The target was a pyridoxamine 5'-phosphate oxidase family protein from a Chloroflexota bacterium.

Target sequence: MSNRLATAKNIWVATVRPDGRPHLAPVWFVTANGHWYFVTDPKSVKARNLHSNSRMALSLEDGNDPLVVEGEASPVQPSVEVIRLFKEKYDWDITTDTQYSKVYEVRVSRHLMGKE

Starting antibody Fv (heavy chain H: and light chain L:, each numbered sequentially): VH: EVQLQESGPSLVKPSQTLSLTCSVTGVSVSDNSLNWIRKFPGNKFEYMGYIDLFGTIGYNPSLKSRISFTRDTSKNQFYLKLNSVTTEDTATYYCAIGEGHIWGAGTTVTVSS VL: DVVMTQSPVSLPVSLGDQASISCRSSQSLLSDNLYNLLHWFLQKPGQSPKLLIYKASNLLSGVPDRFSGSGSGTDFTFKISRVEAEDLGVYFCFQTLHLPETFGGGTKLEIK

Computed backbone of the complex, before any changes:
Amino acid sequence: MSNRLATAKNIWVATVRPDGRPHLAPVWFVTANGHWYFVTDPKSVKARNLHSNSRMALSLEDGNDPLVVEGEASPVQPSVEVIRLFKEKYDWDITTDTQYSKVYEVRVSRHLMGKE
Amino acid sequence: EVQLQESGPSLVKPSQTLSLTCSVTGVSVSDNSLNWIRKFPGNKFEYMGYIDLFGTIGYNPSLKSRISFTRDTSKNQFYLKLNSVTTEDTATYYCAIGEGHIWGAGTTVTVSS
Amino acid sequence: DVVMTQSPVSLPVSLGDQASISCRSSQSLLSDNLYNLLHWFLQKPGQSPKLLIYKASNLLSGVPDRFSGSGSGTDFTFKISRVEAEDLGVYFCFQTLHLPETFGGGTKLEIK
């Protein structure tokens, strides 16, 4: 298993505004069962963008050892495993967070760059 | 133990800039979303906005033209500036983590000539 | 802005009574993740506000189980099963789904 996904702090998430302009923002994340998970504010630009267009891309931070995927982000209620992974990685109980309450599951459609 | 403490002037004259500091202990400002919230006389709260762990800022649209947030991660501090104050800005100002998850003690600011 | 309407404004009680507070929002607070982003907090005179219930019905760790919250969408209720002296103060509802975040006007729980 790749430890860099367990230790990498942030991913960058690219989304598309309703008028087609790109948006790029960092988030905290975990991976489980071949899917990526991140949590954001439902009032954020990225959440509004994903409401109108679920297609997105994400990247790790280091361009010298890149990992870039495309996929679709769907809002979900997080599993017990996803909750535990966020607690382990960030010391963060996502269930009690009143601001960062929108959990997305990313189903990968393409690996664009890099390997785990 | 997580603690937030607001500090700044208790009296500001109309048309001046209000500057407040939130000092945070027990957690890092770089790992948390920090918020300013104010309480007017008569138990009316107003959410002012946030700065998140990445430095992304969201202001209440009603204040956007007059307000700015900054932070200093090395001092573990979060700052509010509110320009062109009027007597209607008289309130108790709170900083908070997580949109009201944990609140500071508050600091009362009176805007008067 | 989402309008949050709390009732009653003042709730006089005797110790040991049940107390019930209503919060109604002008828009649904139910998110796509099926969470109701409505929260309840208490402020006592001279003290920091204290979050009690998050996401409509979940007690924050350390909050006594005599407190409860219920409701969905636009109509929410906060209850205390047996009021104790330490419960006196002003209770507020607060929504975090819609920009700007908005608060109810408060309900003062006091001894009659």
């Amino acid at each position: 298993m790749s430890n860099r996904l367990a230790t990498a702090k942030n991913i960058w998430v690219a989304t598309v505004r309703p008028d087609g302009r790109p948006h790029l923002a960092p988030v905290w994340f975990v991976t489980a069962n071949g899917h990526w998970y991140f949590v954001t504010d439902p009032k954020s630009v990225k959440a509004r963008n994903l409401h109108s267009n679920s297609r997105m891309a994400l990247s790790l931070e280091d361009g010298n050892d890149p990992l870039v995927v495309e996929g679709e982000a769907s809002p979900v209620q997080p599993s017990v495993e996803v909750i535990r992974l966020f607690k382990e990685k960030y010391d963060w109980d996502i269930t009690t967070d009143t601001q960062y309450s929108k959990v997305y599951e990313v189903r990968v459609s393409r690996h664009l760059m890099g390997k785990e | 133990e997580v603690q937030l403490q607001e500090s700044g002037p208790s009296l500001v004259k109309p048309s001046q800039t209000l500057s407040l500091t939130c000092s945070v202990t027990g957690v890092s400002v770089s790992d948390n979303s920090l918020n300013w919230i104010r309480k007017f006389p008569g138990n009316k709260f107003e959410y002012m906005g946030y700065i998140d762990l990445f430095g992304t800022i969201g202001y209440n649209p009603s204040l956007k033209s007059r307000i700015s947030f900054t932070r200093d991660t090395s001092k573990n501090q979060f700052y509010l500036k509110l320009n062109s104050v009027t007597t209607e800005d008289t309130a108790t100002y709170y900083c908070a983590i997580g949109e009201g998850h944990i609140w500071g003690a508050g600091t009362t600011v009176t805007v008067s000539s | 802005d989402v309008v949050m309407t709390q009732s009653p404004v003042s709730l006089p009680v005797s110790l040991g009574d049940q107390a019930s507070i209503s919060c109604r929002s002008s828009q649904s607070l139910l998110s796509d993740n099926l969470y109701n982003l409505l929260h309840w907090f208490l402020q006592k005179p001279g003290q920091s506000p204290k979050l009690l219930i998050y996401k409509a019905s979940n007690l924050l760790s350390g909050v006594p189980d005599r407190f409860s919250g219920s409701g969905s969408g636009t109509d929410f209720t906060f209850k205390i099963s047996r009021v104790e002296a330490e419960d006196l103060g002003v209770y507020f509802c607060f929504q975090t789904l819609h920009l700007p975040e908005t608060f109810g006007g408060g309900t003062k729980l006091e001894i009659k």

All structures and changes in binding described here were computed, and none was checked by experiment.

The first round tested L:Y35K, which ranked far worse than the starting design. In CDR-L1, L:Tyr35 had rested against Gln77 in a target loop, but with lysine the model could not place the antibody reliably. A flat ring can lie along a glutamine side chain, whereas lysine is flexible and positively charged. Either the missing ring or the added charge may have been responsible. The starting sequence remained the working design.

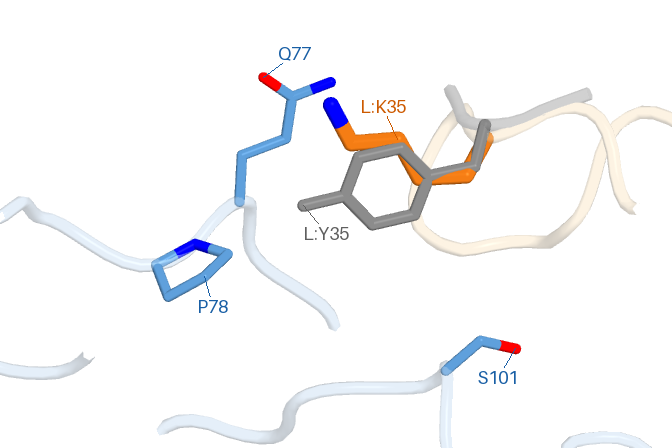
L:Y35K is overlaid on the earlier pose near target Gln77, Pro78 and Ser101, with the old side chain in gray, the new one in orange and target residues in blue. Dashes in these pictures mark polar contacts in a single prediction; the discussion ignores those that don't recur across predictions.

With H:F54Y/L:Y35R, computed binding went down sharply. H:Phe54 in CDR-H2 had packed against target Asn10, Pro26, Val27 and Trp28, a largely nonpolar patch, and L:Tyr35 against target Gln77. The variant had no dependable pose in which to examine the new side chains. Arginine again put a positive charge at L:35 and could have accounted for the drop alone, so the effect of the added hydroxyl at H:54 remained unknown. Neither swap was kept.

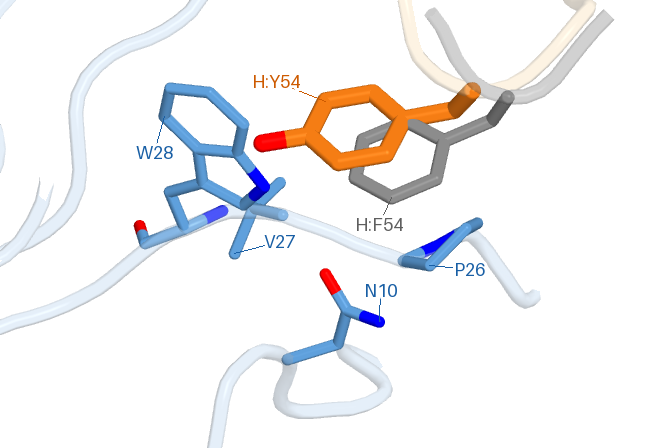
H:F54Y is overlaid on the earlier pose beside target Asn10, Pro26, Val27 and Trp28.

The single swap H:E99G made the antibody more likely to bind, by the model. H:Glu99 in CDR-H3 had formed a salt bridge with target Lys43 and touched Gln99, but it also lay close to the like-charged Asp41. Glycine gave up these interactions and hydrogen-bonded through its backbone to target Thr98. The light chain also gained contacts: a backbone hydrogen bond from L:Leu34 to target Gln77, and packing of L:Tyr54 and L:Leu60 on the helical target residues Thr95 and Thr96, respectively. Relief of charge repulsion and a closer fit probably outweighed the lost salt bridge. This variant became the working design.

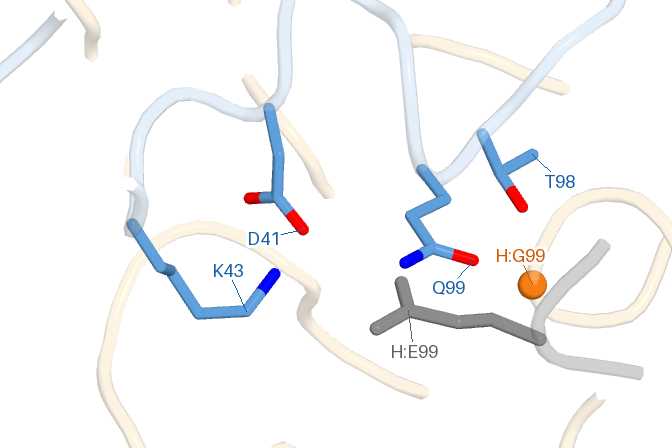
H:E99G is shown with target Asp41, Lys43, Thr98 and Gln99.

L:L37F left computed binding about where it had been. The CDR-L1 leucine had touched target Ser101, and the larger phenylalanine also reached Pro42 and Lys102. Some heavy-chain contacts appeared, while L:Tyr35, L:Thr96 and L:Leu99 lost their packing on target Gln77, Thr98 and Lys43, respectively. The ring seemed to redistribute contact without improving the overall fit, and leucine was retained.

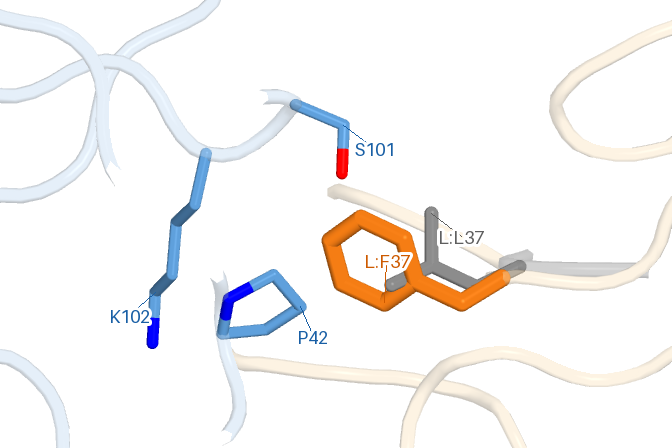
L:L37F is shown with target Pro42, Ser101 and Lys102.

Next came H:L53M/H101K, which ranked higher than the working design. In CDR-H2, leucine had packed on target Trp28 and Tyr100, and methionine kept only Trp28 in this model. In CDR-H3, histidine had just grazed target Thr96, whereas lysine both packed against it and formed a hydrogen bond. H:Asp52 also gained a hydrogen bond to target Tyr100, and H:Tyr50 came to rest on Gln99. The reach of lysine offered a plausible explanation, but the two swaps were not tested separately. Both were carried forward.

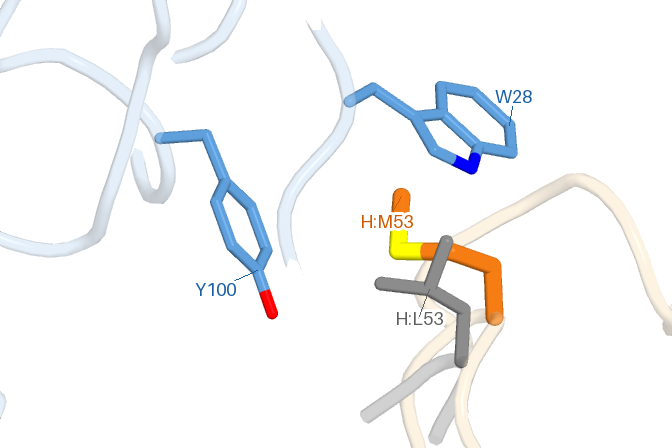
H:L53M is shown with target Trp28 and Tyr100.

Computed binding went up with H:S33V/G100F. H:Ser33 in CDR-H1 had hydrogen-bonded to target Gln99 and packed on Tyr100, and valine preserved only the packing. H:Gly100 in CDR-H3 had scarcely met target Thr98, while phenylalanine lay against Gln99. H:Tyr50 exchanged its contact with target Gln99 for a hydrogen bond to Asp41, and the H:Gly98 backbone lost its bond to Thr98. Covering this target loop with nonpolar side chains may have been worth more than the hydrogen bonds surrendered, although neither swap could be credited alone. The pair entered the working design.

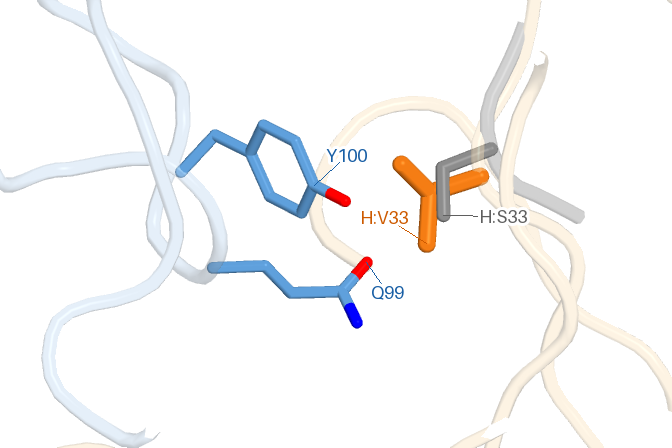
H:S33V is shown with target Gln99 and Tyr100.

The variant carrying H:F54L/L:E101I was much less likely to bind, by the model. Leucine still touched target Asn10, Pro26, Val27 and Trp28, as phenylalanine had. In CDR-L3, however, L:Glu101 had packed on target Lys43 and formed a salt bridge with it, and isoleucine made only glancing contact. H:Met53, H:Lys101 and L:Leu37 also lost packing. The missing charge partner for target Lys43 was a likely cost, and leucine may have filled its patch less well than a ring. Both swaps were discarded.

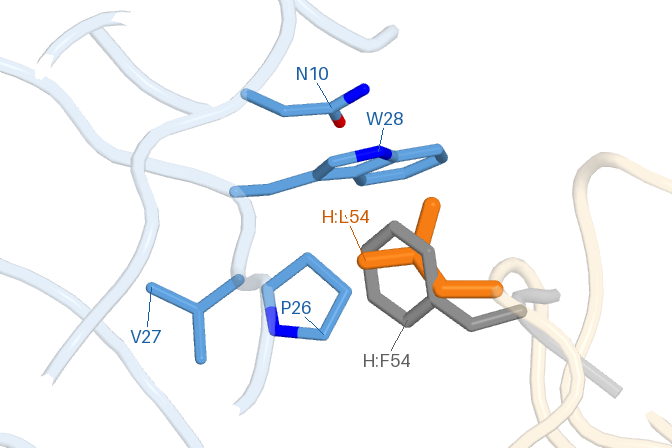
H:F54L is shown with target Asn10, Pro26, Val27 and Trp28.

H:F54V/L:K55R ranked lower than the working design. Of the patch that phenylalanine had covered, the short valine reached only target Pro26. In CDR-L2, L:Lys55 had hydrogen-bonded to the backbone of target Thr95, and arginine extended this bonding to the backbones of Ile94 and Asp97. Its guanidinium group suited the carbonyls at the end of this helix, but any benefit was apparently outweighed by lost packing at H:54 and elsewhere, including on target Thr96. The pair was not adopted.

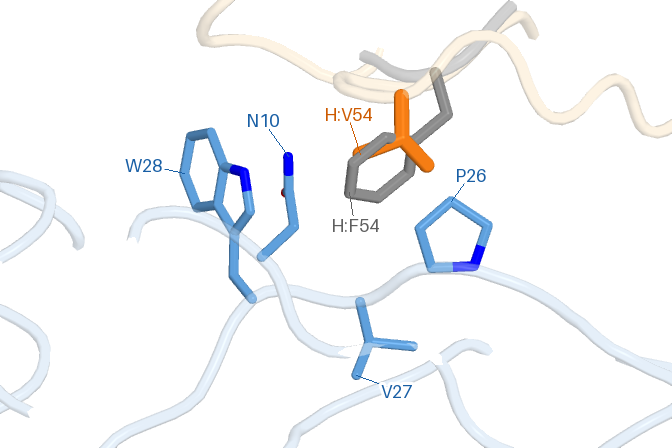
H:F54V is shown with target Asn10, Pro26, Val27 and Trp28.

For H:D31V/L:D32E, the ranking was essentially unchanged. Valine in CDR-H1 gave up the aspartate's salt bridge to target Lys9 but still packed on Trp28. In CDR-L1, glutamate preserved the aspartate's hydrogen bond to target His51, contact with Pro75 and salt bridge to Lys102, and its longer chain added packing on His51 and Lys102. Either both swaps were nearly neutral or their effects cancelled. The working design kept both aspartates.

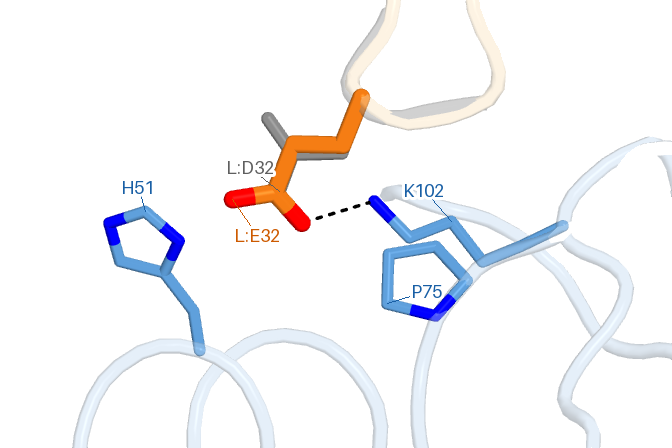
L:D32E is shown with target His51, Pro75 and Lys102.

H:K101R produced no clear shift in computed binding. Lysine had packed on and hydrogen-bonded to target Thr96, whereas arginine only brushed it. That this loss went unpenalized suggested that the hydrogen bond was not essential, and cautioned against attributing the earlier H:L53M/H101K gain to it. Lysine stayed in place.

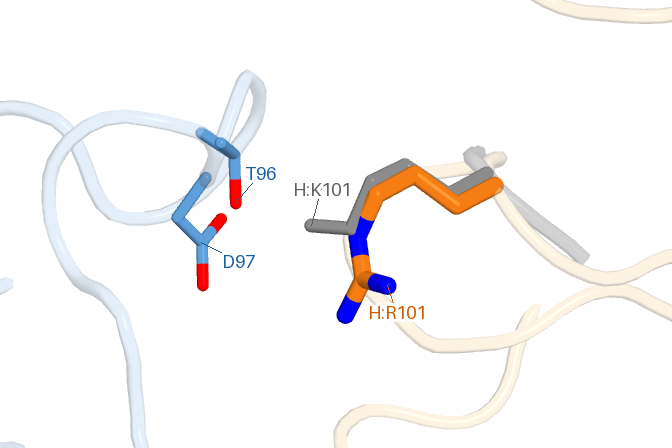
H:K101R is shown with target Thr96 and Asp97.

A round with H:D52N/L:Y54E gave a design that ranked far lower. Asparagine in CDR-H2 retained the aspartate's hydrogen bond to target Tyr100, and glutamate still touched target Thr96, as the framework tyrosine had. These direct contacts therefore did not explain the drop. Elsewhere, H:Tyr50 lost its bond to target Asp41, L:Glu101 came close to that same acid, and L:Leu60 left Thr96. Replacing a ring with a charge beside the target helix may have unsettled the interface, though a cost from H:D52N could not be excluded. Neither swap was retained.

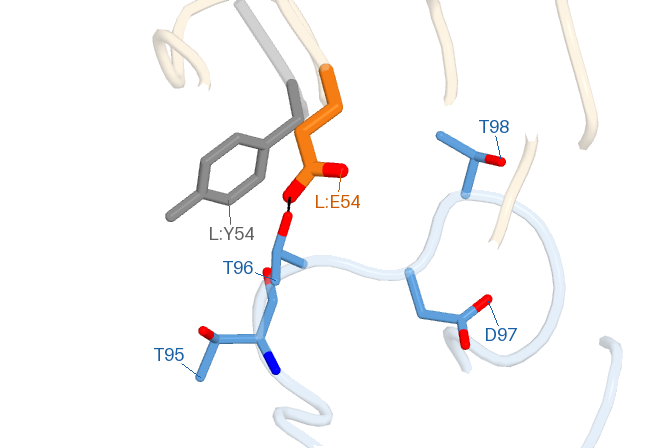
L:Y54E is shown with target Thr95, Thr96, Asp97 and Thr98.

Computed binding fell steeply with H:F54S/K101P. The small, polar serine touched only target Pro26, abandoning Asn10, Val27 and Trp28. Proline lost the lysine's hold on target Thr96, made no stable contact of its own and may have constrained the CDR-H3 backbone. Once more, H:Tyr50 lost its bond to target Asp41 as L:Glu101 approached that residue. Either swap could have contributed, and the working design was left as it was.

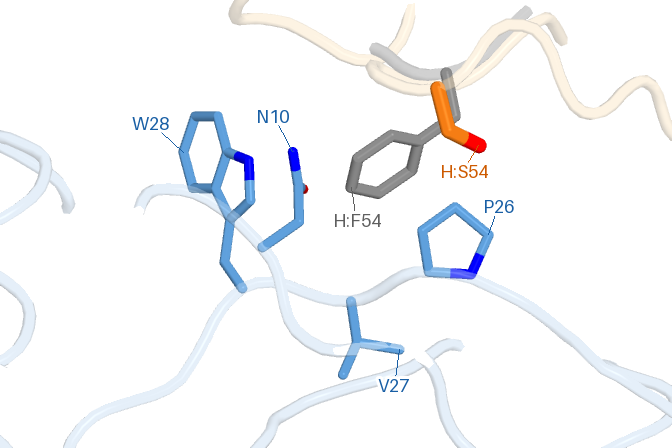
H:F54S is shown with target Asn10, Pro26, Val27 and Trp28.

By the model, H:F54I/L:K55I made binding far less likely. Isoleucine at H:54 packed on target Pro26, Val27 and Trp28 but missed Asn10. At L:55, isoleucine had no side-chain donor to replace the lysine's hydrogen bond to the backbone of target Thr95, and it hardly touched that residue. L:Glu101 again lay near target Asp41. Poorer filling of the nonpolar patch and the lost polar contact probably added together, and both swaps were dropped.

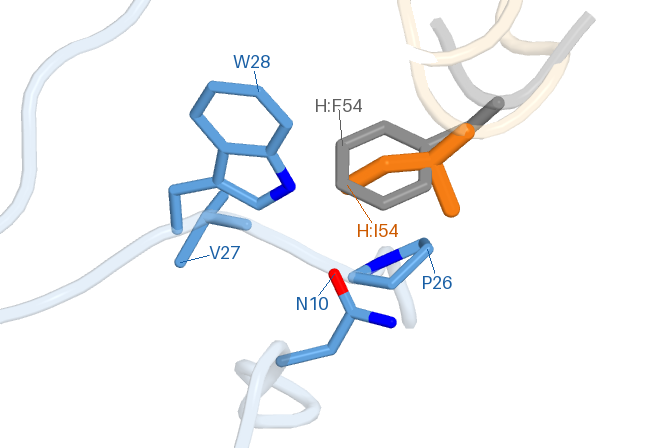
H:F54I is shown with target Asn10, Pro26, Val27 and Trp28.

H:D31P ranked about level with the working design. Proline kept the packing on target Trp28 but lost the salt bridge to Lys9, while H:Met53, H:Lys101 and L:Leu60 each lost some packing. Together with the earlier valine variant, this suggested that the salt bridge contributed little. The swap was not carried forward.

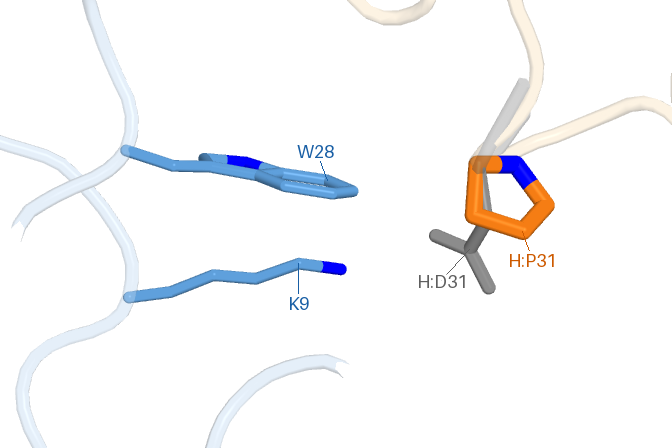
H:D31P is shown with target Lys9 and Trp28.

The best design overall was the one obtained in the sixth round, carrying H:S33V/L53M/E99G/G100F/H101K with an unchanged light chain. It ranked far better than the starting antibody, and its interface was predicted with confidence.

Final sequence: VH: EVQLQESGPSLVKPSQTLSLTCSVTGVSVSDNVLNWIRKFPGNKFEYMGYIDMFGTIGYNPSLKSRISFTRDTSKNQFYLKLNSVTTEDTATYYCAIGGFKIWGAGTTVTVSS VL: DVVMTQSPVSLPVSLGDQASISCRSSQSLLSDNLYNLLHWFLQKPGQSPKLLIYKASNLLSGVPDRFSGSGSGTDFTFKISRVEAEDLGVYFCFQTLHLPETFGGGTKLEIK

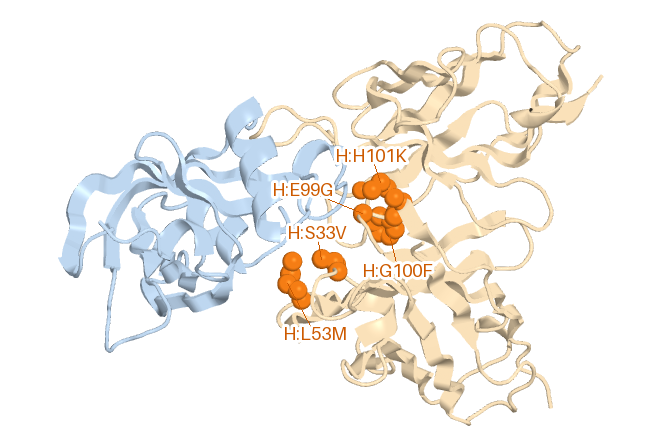
The whole final complex is shown with the target in pale blue, the binder in pale orange and the side chains that differ from the start as orange spheres.

Taken together, the predictions favored close packing on the target loop from Thr98 to Tyr100, with glycine at H:99 and, as a pair, valine at H:33 and phenylalanine at H:100. Methionine at H:53, by target Trp28, and lysine at H:101, by target Thr96, were likewise favored together. The patch formed by target Asn10, Pro26, Val27 and Trp28 appeared to prefer phenylalanine at H:54. Every replacement there ranked lower, although each came with a second swap. On the light chain, the predictions supported tyrosine at L:35 against target Gln77 and, on the evidence of paired swaps only, tyrosine at L:54 against Thr96, a hydrogen-bond donor at L:55 for the Thr95 backbone, and an acid at L:101 for Lys43. H:31 tolerated loss of its charge, L:37 a larger ring, H:101 arginine and L:32 a longer acid. The features to avoid, by the model, were a basic residue at L:35, an acid at H:99 close to target Asp41, and probably smaller or non-aromatic side chains at H:54.